# Fitting a nanobody to a head-tail adaptor protein

The surface our nanobody covers on this head-tail adaptor protein is made of short stretches of strand and their neighbouring loops. It mixes greasy and polar chemistry, with tyrosines, isoleucines and prolines set among a serine, a threonine, a histidine and a few lysines. Every structure here is a computed model, and every gain, loss or lack of change is a computed estimate rather than a measurement.

Target sequence: MVKQYPYILKLFQEAEATFNQATAEWEGGEAKWVTISYCRDEINGGGSKITKTDGEAYVYSAVVYAPKHCPSINTGAKIQVWNGNVLRLEATVQRFAKEQLHTRIWV

Starting nanobody: QVQLVESGGGLVQSGDSLRLSCTASGRTSGIFVMGWYRQAPGKRRELVADINFFGIPKYADSVKGRFTISRDNTKDTVYLQMNSLKPEDTAVYYCNAFDINANRDYWGKGTQVTVSS

The predicted pose of the binder on its target:
Amino acid sequence: MVKQYPYILKLFQEAEATFNQATAEWEGGEAKWVTISYCRDEINGGGSKITKTDGEAYVYSAVVYAPKHCPSINTGAKIQVWNGNVLRLEATVQRFAKEQLHTRIWV
Amino acid sequence: QVQLVESGGGLVQSGDSLRLSCTASGRTSGIFVMGWYRQAPGKRRELVADINFFGIPKYADSVKGRFTISRDNTKDTVYLQMNSLKPEDTAVYYCNAFDINANRDYWGKGTQVTVSS
């Protein structure tokens, strides 16, 4: 049986900076990739386009599908798609849409 | 088929805490999201909080900072710690589980939470 979402979606999480009184320096926590959902990516083999917020067309590289419960992801965020230990895709989110049956992420 | 059993509801005073738990049984291998919805008389059922298999929570704005959801994947159990309860939190609380393979939601029978002023 073919799983609808066989891959792992990771989101790049930047650490929040805090001030260390002892050293008088700003410190960030560790930036890291966080697993946030299952997913499936599909490469844009047909050259389809989406409309950006400025009204211009964009030929997206891939669409990442995730369950409708996928956490919201901001435009400009960095994501990865993994099949086990194999990196399939690393890209910047161009558009995010949460729909009735699933989530779509264009990159 | 998945069965969901809630516990922990009751009658408390404003400012009190309650902890809800919900355990899934049956064919649970596809359960990706577990969580809680609530429904007060005359209102629509609304999401309170859910948490996915990877531990990523989501909260309604009205409960952020007061409620904490957590999950034990080895027991197929979700917990909702409800602190600083208000009369507005009075509702029937329903456990929900989403099976990613069946693309189906399951619902518990609900447990009453009543917060008196």
């Amino acid at each position: 049986m073919v799983k609808q979402y066989p891959y792992i979606l990771k989101l790049f999480q930047e650490a929040e900076a805090t001030f260390n009184q002892a050293t008088a320096e700003w410190e960030g926590g560790e930036a890291k990739w966080v697993t946030i959902s299952y997913c499936r990516d599909e490469i844009n083999g047909g050259g389809s386009k989406i409309t950006k917020t400025d009204g211009e067309a964009y030929v997206y590289s891939a669409v990442v599908y995730a369950p409708k419960h996928c956490p919201s992801i901001n435009t400009g965020a960095k994501i990865q798609v993994w099949n086990g230990n194999v990196l399939r895709l690393e890209a910047t989110v161009q558009r995010f849409a949460k729909e009735q049956l699933h989530t779509r992420i264009w990159v | 088929q998945v069965q969901l059993v809630e516990s922990g509801g009751g009658l408390v005073q404003s400012g009190d805490s309650l902890r809800l738990s919900c355990t899934a049984s049956g064919r649970t291998s596809g359960i990706f999201v577990m969580g809680w919805y609530r429904q007060a008389p005359g209102k629509r059922r609304e999401l309170v909080a859910d948490i996915n298999f990877f531990g990523i929570p989501k909260y309604a704005d009205s409960v952020k900072g007061r409620f904490t959801i957590s999950r034990d994947n080895t027991k197929d159990t979700v917990y909702l710690q409800m602190n600083s309860l208000k009369p507005e939190d009075t509702a029937v609380y329903y456990c929900n589980a989403f099976d990613i393979n069946a693309n189906r939601d399951y619902w518990g029978k609900g447990t009453q939470v009543t917060v008196s002023s």

Residues are numbered sequentially along each chain, not by an antibody scheme. The nanobody's CDR2 lies against the target strand running from Thr35 to Tyr38, while CDR1 and CDR3 meet the target loop around Pro67 and His69. Each mutant carries one mutation in the nanobody and is compared with the baseline, the best design so far.

1. We begin in CDR2 with p.Asn52Trp. The original asparagine makes a hydrogen bond to the backbone of target Ile36. This mutant is predicted to bind far worse, and it has no reliable placement on the target. A small amide suits a close approach to a strand's backbone, and the bulky indole probably cannot occupy the same space or reproduce the bond.

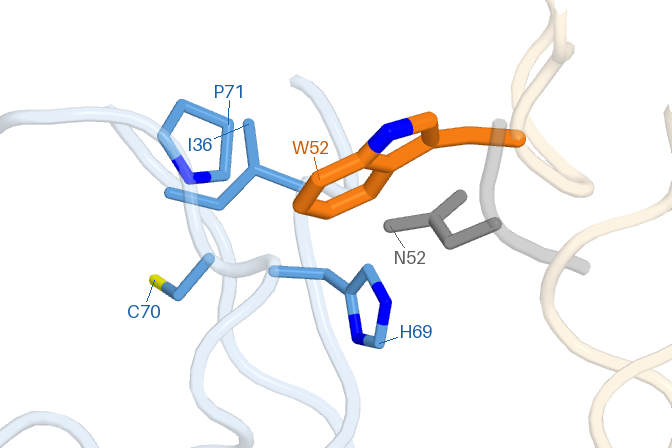
The p.Asn52Trp site with target Ile36, His69, Cys70 and Pro71, showing the old side chain in gray, the new one in orange and target residues in blue. Throughout, dashed lines are the polar contacts of just the one model drawn; the text goes by what most predictions agree on, which may be fewer bonds.

2. The mutation p.Asp105Lys reverses a charge in CDR3, where the aspartate has no consistent contact with the target. The result is a much poorer predicted binder, with no convincing bound arrangement. Direct contacts do not explain this. The aspartate may help shape CDR3, or its negative charge may suit the nearby target Lys68 and His69.

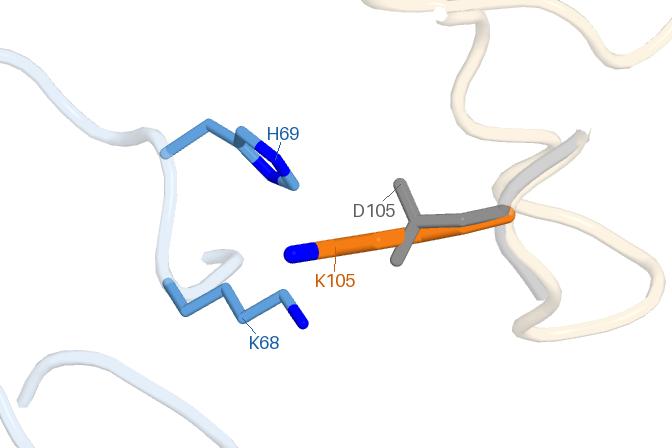
The p.Asp105Lys mutant laid onto the baseline's pose, with target Lys68 and His69.

3. In CDR1, p.Phe32Ser replaces a ring that rests against target Ser37, Tyr38 and Pro67. Predicted binding diminishes. The serine keeps no steady hold on the target, and the nanobody shifts so that its Phe98 also meets target Lys68. A small polar side chain likely leaves the tyrosine and proline rings without a nonpolar partner.

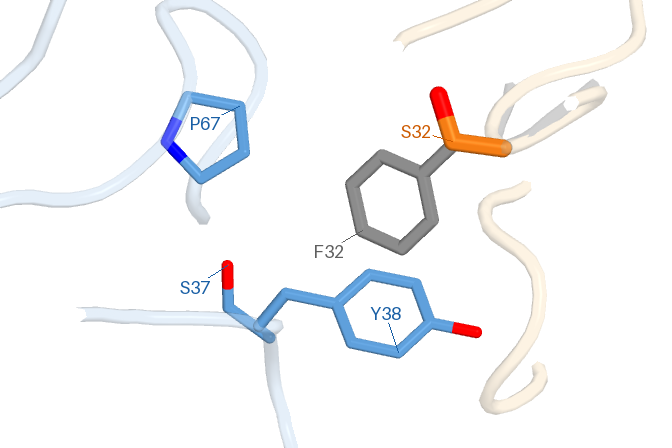
A close-up of p.Phe32Ser with target Ser37, Tyr38 and Pro67.

4. With p.Asn103Asp, a CDR3 residue that has no regular partner on the target acquires a negative charge. Predicted binding is essentially unchanged, so the baseline stays. The aspartate only grazes target Gln4, which suggests a position at the rim where solvent can accommodate the charge.

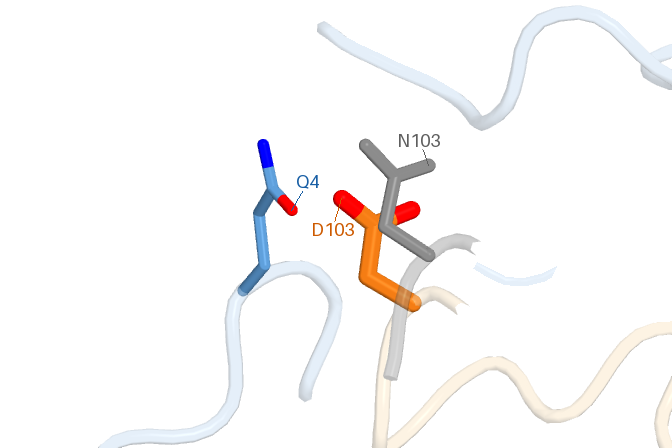
The p.Asn103Asp site and target Gln4.

5. The mutation p.Phe32Leu returns to the CDR1 ring that touches target Ser37, Tyr38 and Pro67. This mutant is predicted to bind about as well as the baseline and is not adopted. Leucine holds on to Tyr38 and Pro67 but not Ser37, and the nanobody's Ile100 loses touch with Tyr38. Set beside serine, it suggests that hydrophobic bulk matters more here than aromaticity.

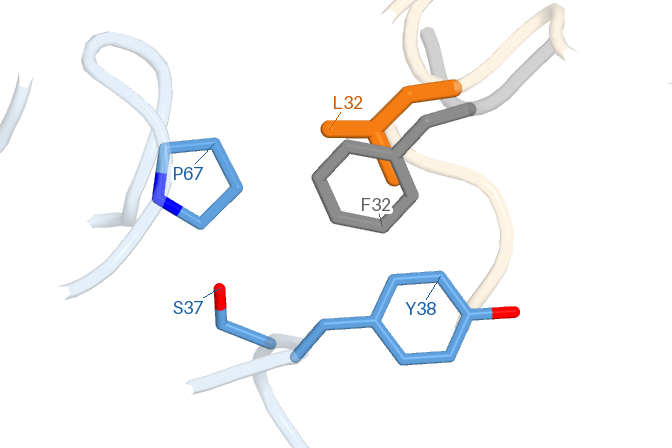
The p.Phe32Leu mutation beside target Ser37, Tyr38 and Pro67.

6. Next comes p.Phe54Met in CDR2, where the phenylalanine lies across target Ile8, Thr35, Ser37 and Tyr38. It is predicted to diminish binding sharply, and the model no longer settles on a clear complex. Methionine is hydrophobic too, so greasiness alone seems insufficient. A flat, rigid ring probably covers this strand surface better than a flexible chain does.

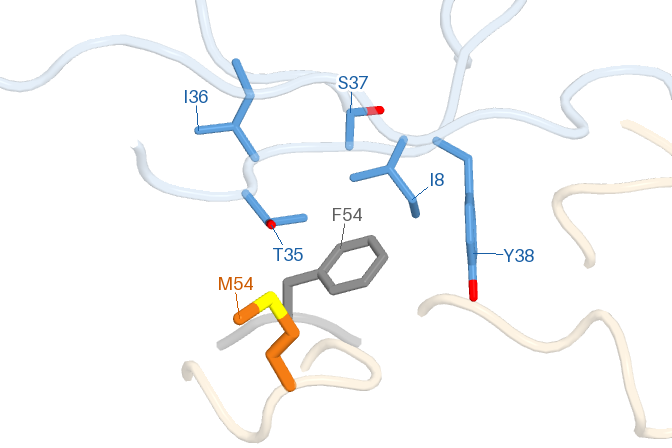
The p.Phe54Met site with target Ile8 and Thr35 through Tyr38.

7. In CDR3, p.Phe98Tyr adds a hydroxyl to a ring that sits against target His69. The mutant is neither a better nor a poorer predicted binder, and the baseline is kept. Tyrosine meets the same histidine, so the ring appears to do the work while the hydroxyl adds little.

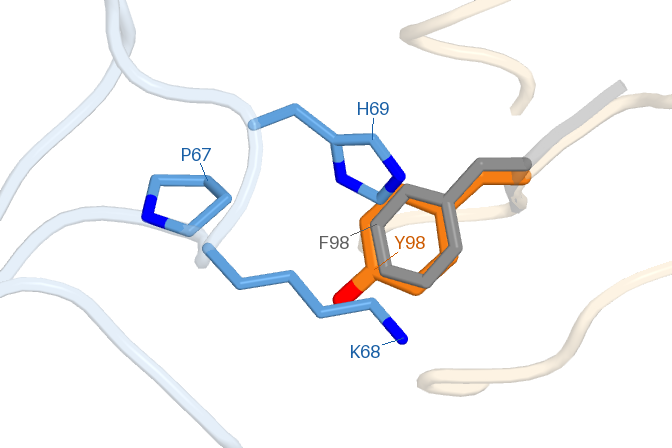
A close-up of p.Phe98Tyr with target Pro67, Lys68 and His69.

8. The mutation p.Asn103Gly strips the side chain from a CDR3 asparagine that makes no lasting target contact. Predicted binding holds level, and the mutation is left behind. Glycine finds no partner either. With both aspartate and glycine tolerated, this side chain seems to contribute little to the interface.

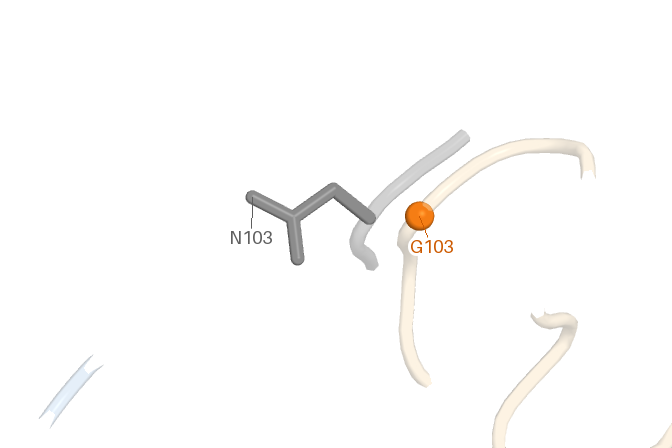
The p.Asn103Gly site, with no target residue close enough to draw.

9. Also in CDR3, p.Ile100Arg puts a long, charged side chain in place of one that nestles against target Tyr5, Tyr38 and Pro67. The effect on predicted binding is neutral, so isoleucine stays. Arginine retains only the Tyr38 contact. Its aliphatic stem or flat guanidinium group may make up for the lost packing, though the contacts alone do not show why the loss costs so little.

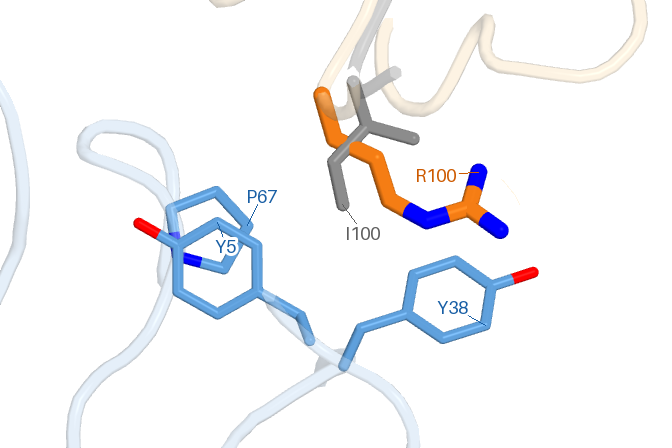
The p.Ile100Arg mutation with target Tyr5, Tyr38 and Pro67.

10. With p.Asp105Leu, the CDR3 aspartate that lacks a steady target partner becomes uncharged and hydrophobic. This is a far poorer predicted binder, without a dependable position on the target. Since leucine and lysine both fare badly, an added positive charge cannot be the whole story. Losing the aspartate itself is the likelier cause, although its role remains unclear.

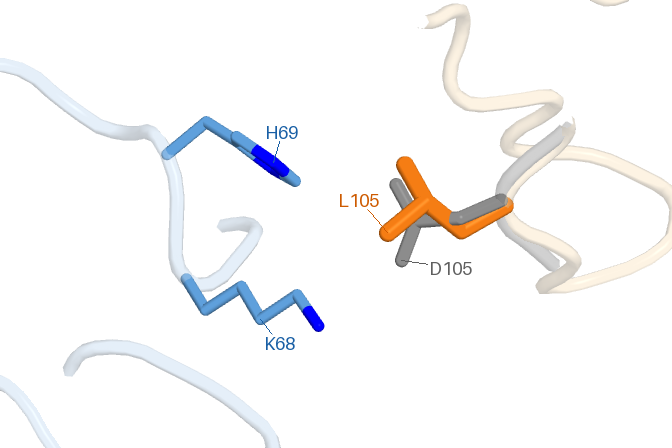
The p.Asp105Leu mutant laid onto the baseline's pose, with target Lys68 and His69.

11. The mutation p.Phe54Gly removes the CDR2 ring that covers target Ile8, Thr35, Ser37 and Tyr38. The mutant is predicted to bind much worse, and no trustworthy docking emerges. Glycine offers no side chain to cover that patch and may also loosen the loop.

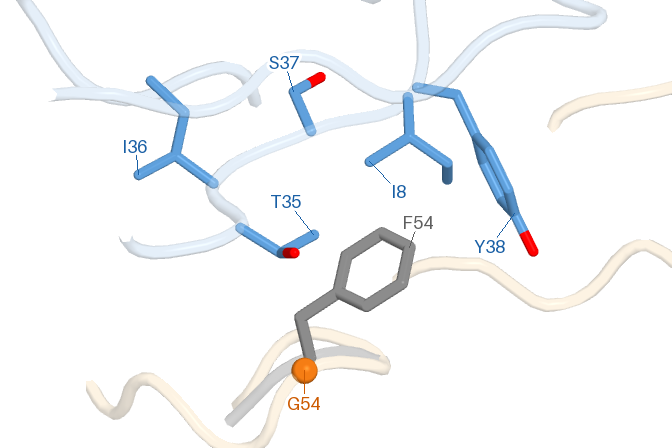
A close-up of p.Phe54Gly with target Ile8 and Thr35 through Tyr38.

12. In p.Phe98Pro, proline takes the place of the ring facing target His69. Predicted binding falls steeply, leaving the nanobody's placement uncertain. Proline lacks both an aromatic face and a backbone amide hydrogen, so it may give up the histidine contact and distort the base of CDR3 at once.

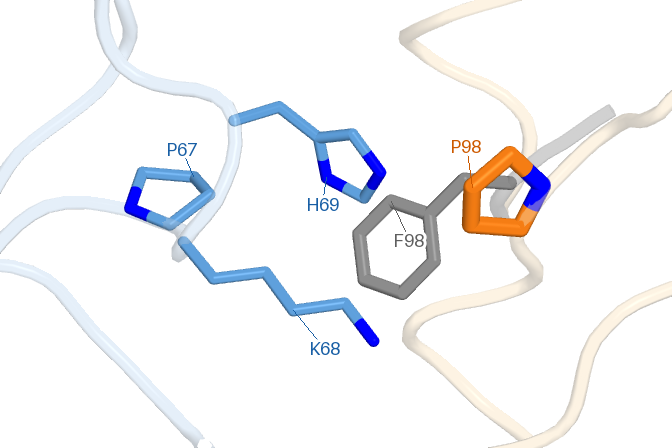
The p.Phe98Pro mutant laid onto the baseline's pose, with target Pro67, Lys68 and His69.

13. The mutation p.Phe98Trp enlarges the same CDR3 ring, whose partner is target His69. It is predicted to boost binding, and this mutant becomes the baseline. The nanobody shifts, and the tryptophan contacts Pro67 as well as His69. The broad indole plausibly spans more of this target loop than phenylalanine or tyrosine can, and proline rings are good partners for aromatic faces.

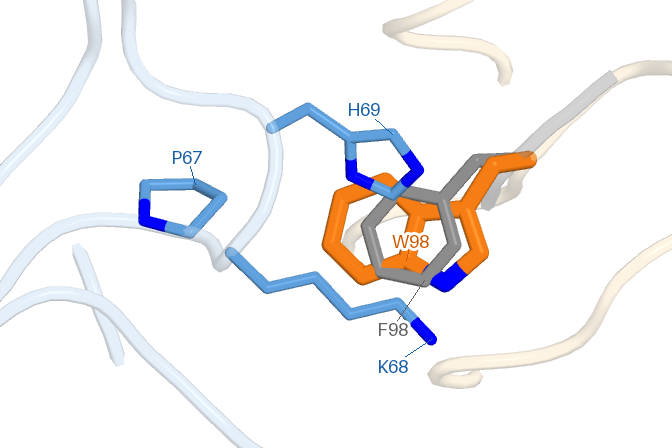
The p.Phe98Trp site with target Pro67, Lys68 and His69.

14. On the baseline that now carries Trp98, p.Phe54Pro replaces a ring that touches target Thr35, Ser37 and Tyr38. The mutant is a much poorer predicted binder, with no well-defined complex. Proline is probably too compact to cover the strand, and its constrained backbone may bend CDR2.

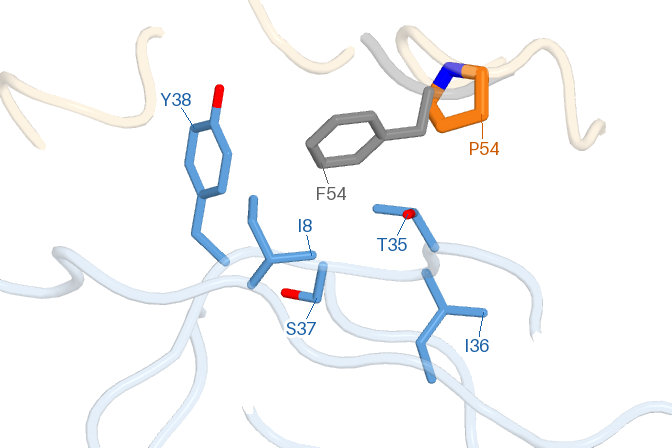
The p.Phe54Pro mutation with target Ile8 and Thr35 through Tyr38.

15. With p.Phe54Asp, a carboxylate replaces the ring lying on target Thr35, Ser37 and Tyr38. Binding is predicted to be far worse, and again the model cannot place the nanobody reliably. Besides losing the ring, the mutant presumably pays for bringing a charge onto an uncharged patch.

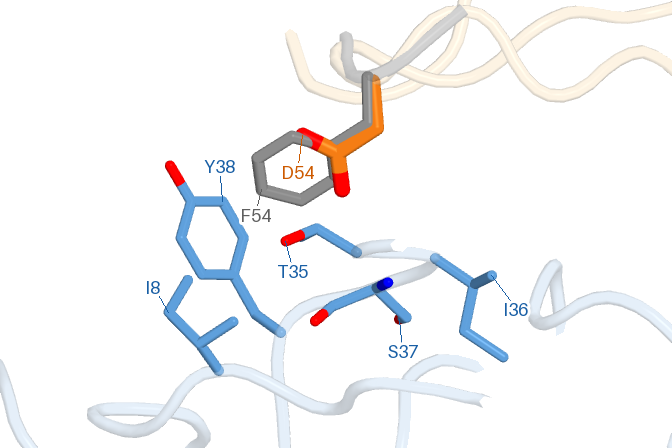
The p.Phe54Asp mutant laid onto the baseline's pose, with target Ile8 and Thr35 through Tyr38.

16. Back in CDR1, p.Phe32Thr alters a residue that contacts target Tyr38 and Pro67 in the current baseline. It makes a poorer predicted binder. Threonine touches Tyr38 but loses Pro67, while the nanobody's Trp98 picks up target Lys68. Serine also loses Pro67, whereas leucine keeps it, so bridging the tyrosine and the proline looks like this position's job.

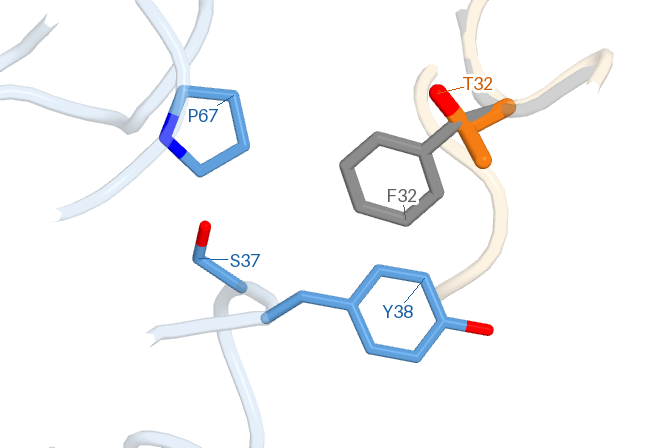
A close-up of p.Phe32Thr with target Ser37, Tyr38 and Pro67.

17. The mutation p.Phe54Trp offers a larger ring where phenylalanine meets target Thr35, Ser37 and Tyr38. This mutant is predicted to bind worse, though the drop is smaller than with the nonaromatic replacements. Tryptophan keeps those partners and adds Ile8 and Ile36, but the nanobody's Ile56 loses its own contact with Ile36. The indole may crowd its neighbour, a reminder that touching more of the target need not mean fitting it better.

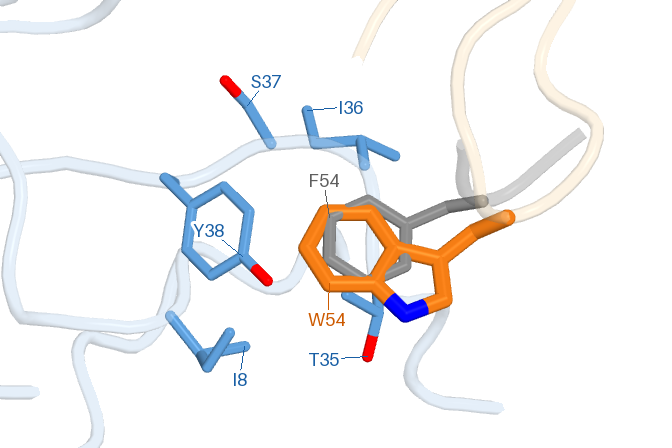
The p.Phe54Trp site with target Ile8 and Thr35 through Tyr38.

18. Here p.Asn52Trp is made on the Trp98 baseline, where the asparagine still hydrogen bonds to the backbone of target Ile36. Predicted binding is greatly diminished, and no credible bound position is found. The same result in both backgrounds supports the idea that this spot needs a compact hydrogen-bonding group, though lost bonding and added bulk cannot be separated.

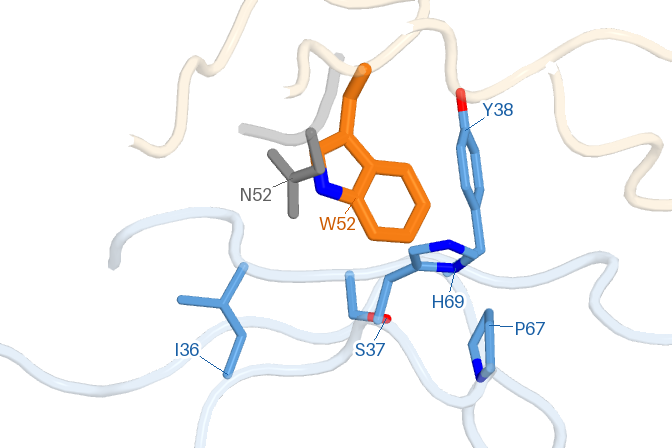
The p.Asn52Trp mutation with target Ile36, Ser37, Tyr38, Pro67 and His69.

19. In CDR2, p.Pro57Thr changes a proline that has no persistent contact with the target. The mutant is a better predicted binder and becomes the baseline. Threonine makes no steady contact either, so the contacts do not account for the gain. Releasing the proline's backbone constraint may let CDR2 seat its other side chains more comfortably.

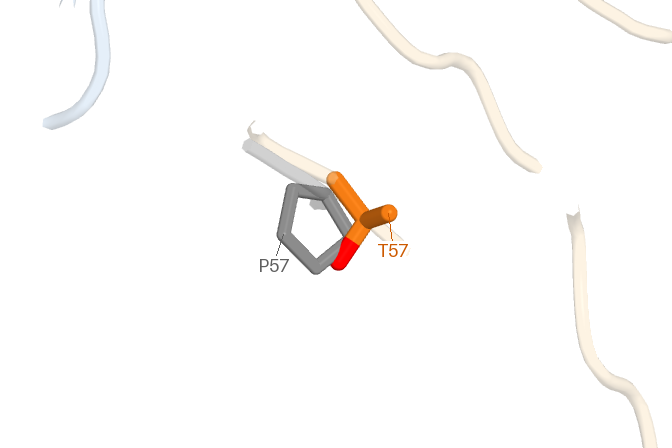
The p.Pro57Thr site, with no target residue near enough to draw.

The best design overall carries p.Pro57Thr and p.Phe98Trp. It is predicted to bind far better than the starting nanobody, although confidence in its modelled interface is only moderate.

Final nanobody: QVQLVESGGGLVQSGDSLRLSCTASGRTSGIFVMGWYRQAPGKRRELVADINFFGITKYADSVKGRFTISRDNTKDTVYLQMNSLKPEDTAVYYCNAWDINANRDYWGKGTQVTVSS

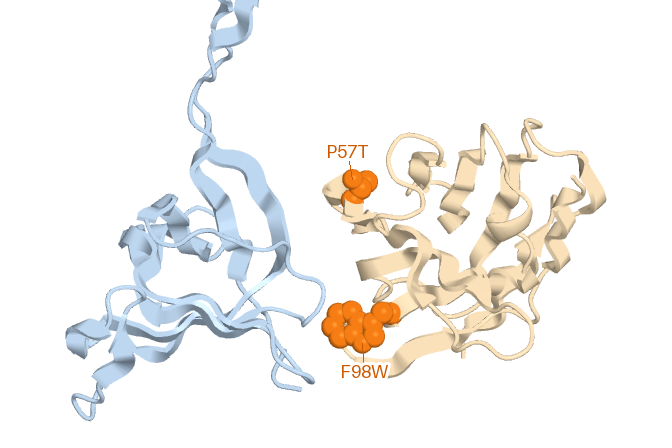
The whole final complex, with the target in pale blue, the nanobody in pale orange and the side chains that differ from the start as orange spheres.

So what does this target want? Along its strand, the predictions favor phenylalanine at nanobody position 54, covering target Thr35, Ser37 and Tyr38 and reaching Ile8 in the final model. They also favor keeping Asn52, with its hydrogen bond to the Ile36 backbone. Around target Pro67 and His69, they favor an aromatic residue at position 98, with tryptophan the best of those tried, and a sizeable hydrophobe at position 32, either phenylalanine or leucine, to bridge Tyr38 and Pro67.

Nanobody Ile100 adds packing against target Tyr5, Tyr38 and Pro67 but tolerates arginine, and position 103 is forgiving. Nanobody Val33 against target His69, and Ile56 against Ile36 and Pro71, complete the packing but are untested, as is Lys58, which sits near the like charge of target Lys98. Outside the direct contacts, the predictions favor threonine over proline at position 57 and keeping Asp105.

The changes to avoid, by the same predictions, are small polar residues at 32, tryptophan at 52, proline at 98, lysine or leucine at 105, and every replacement tried for Phe54, especially those that remove the aromatic ring.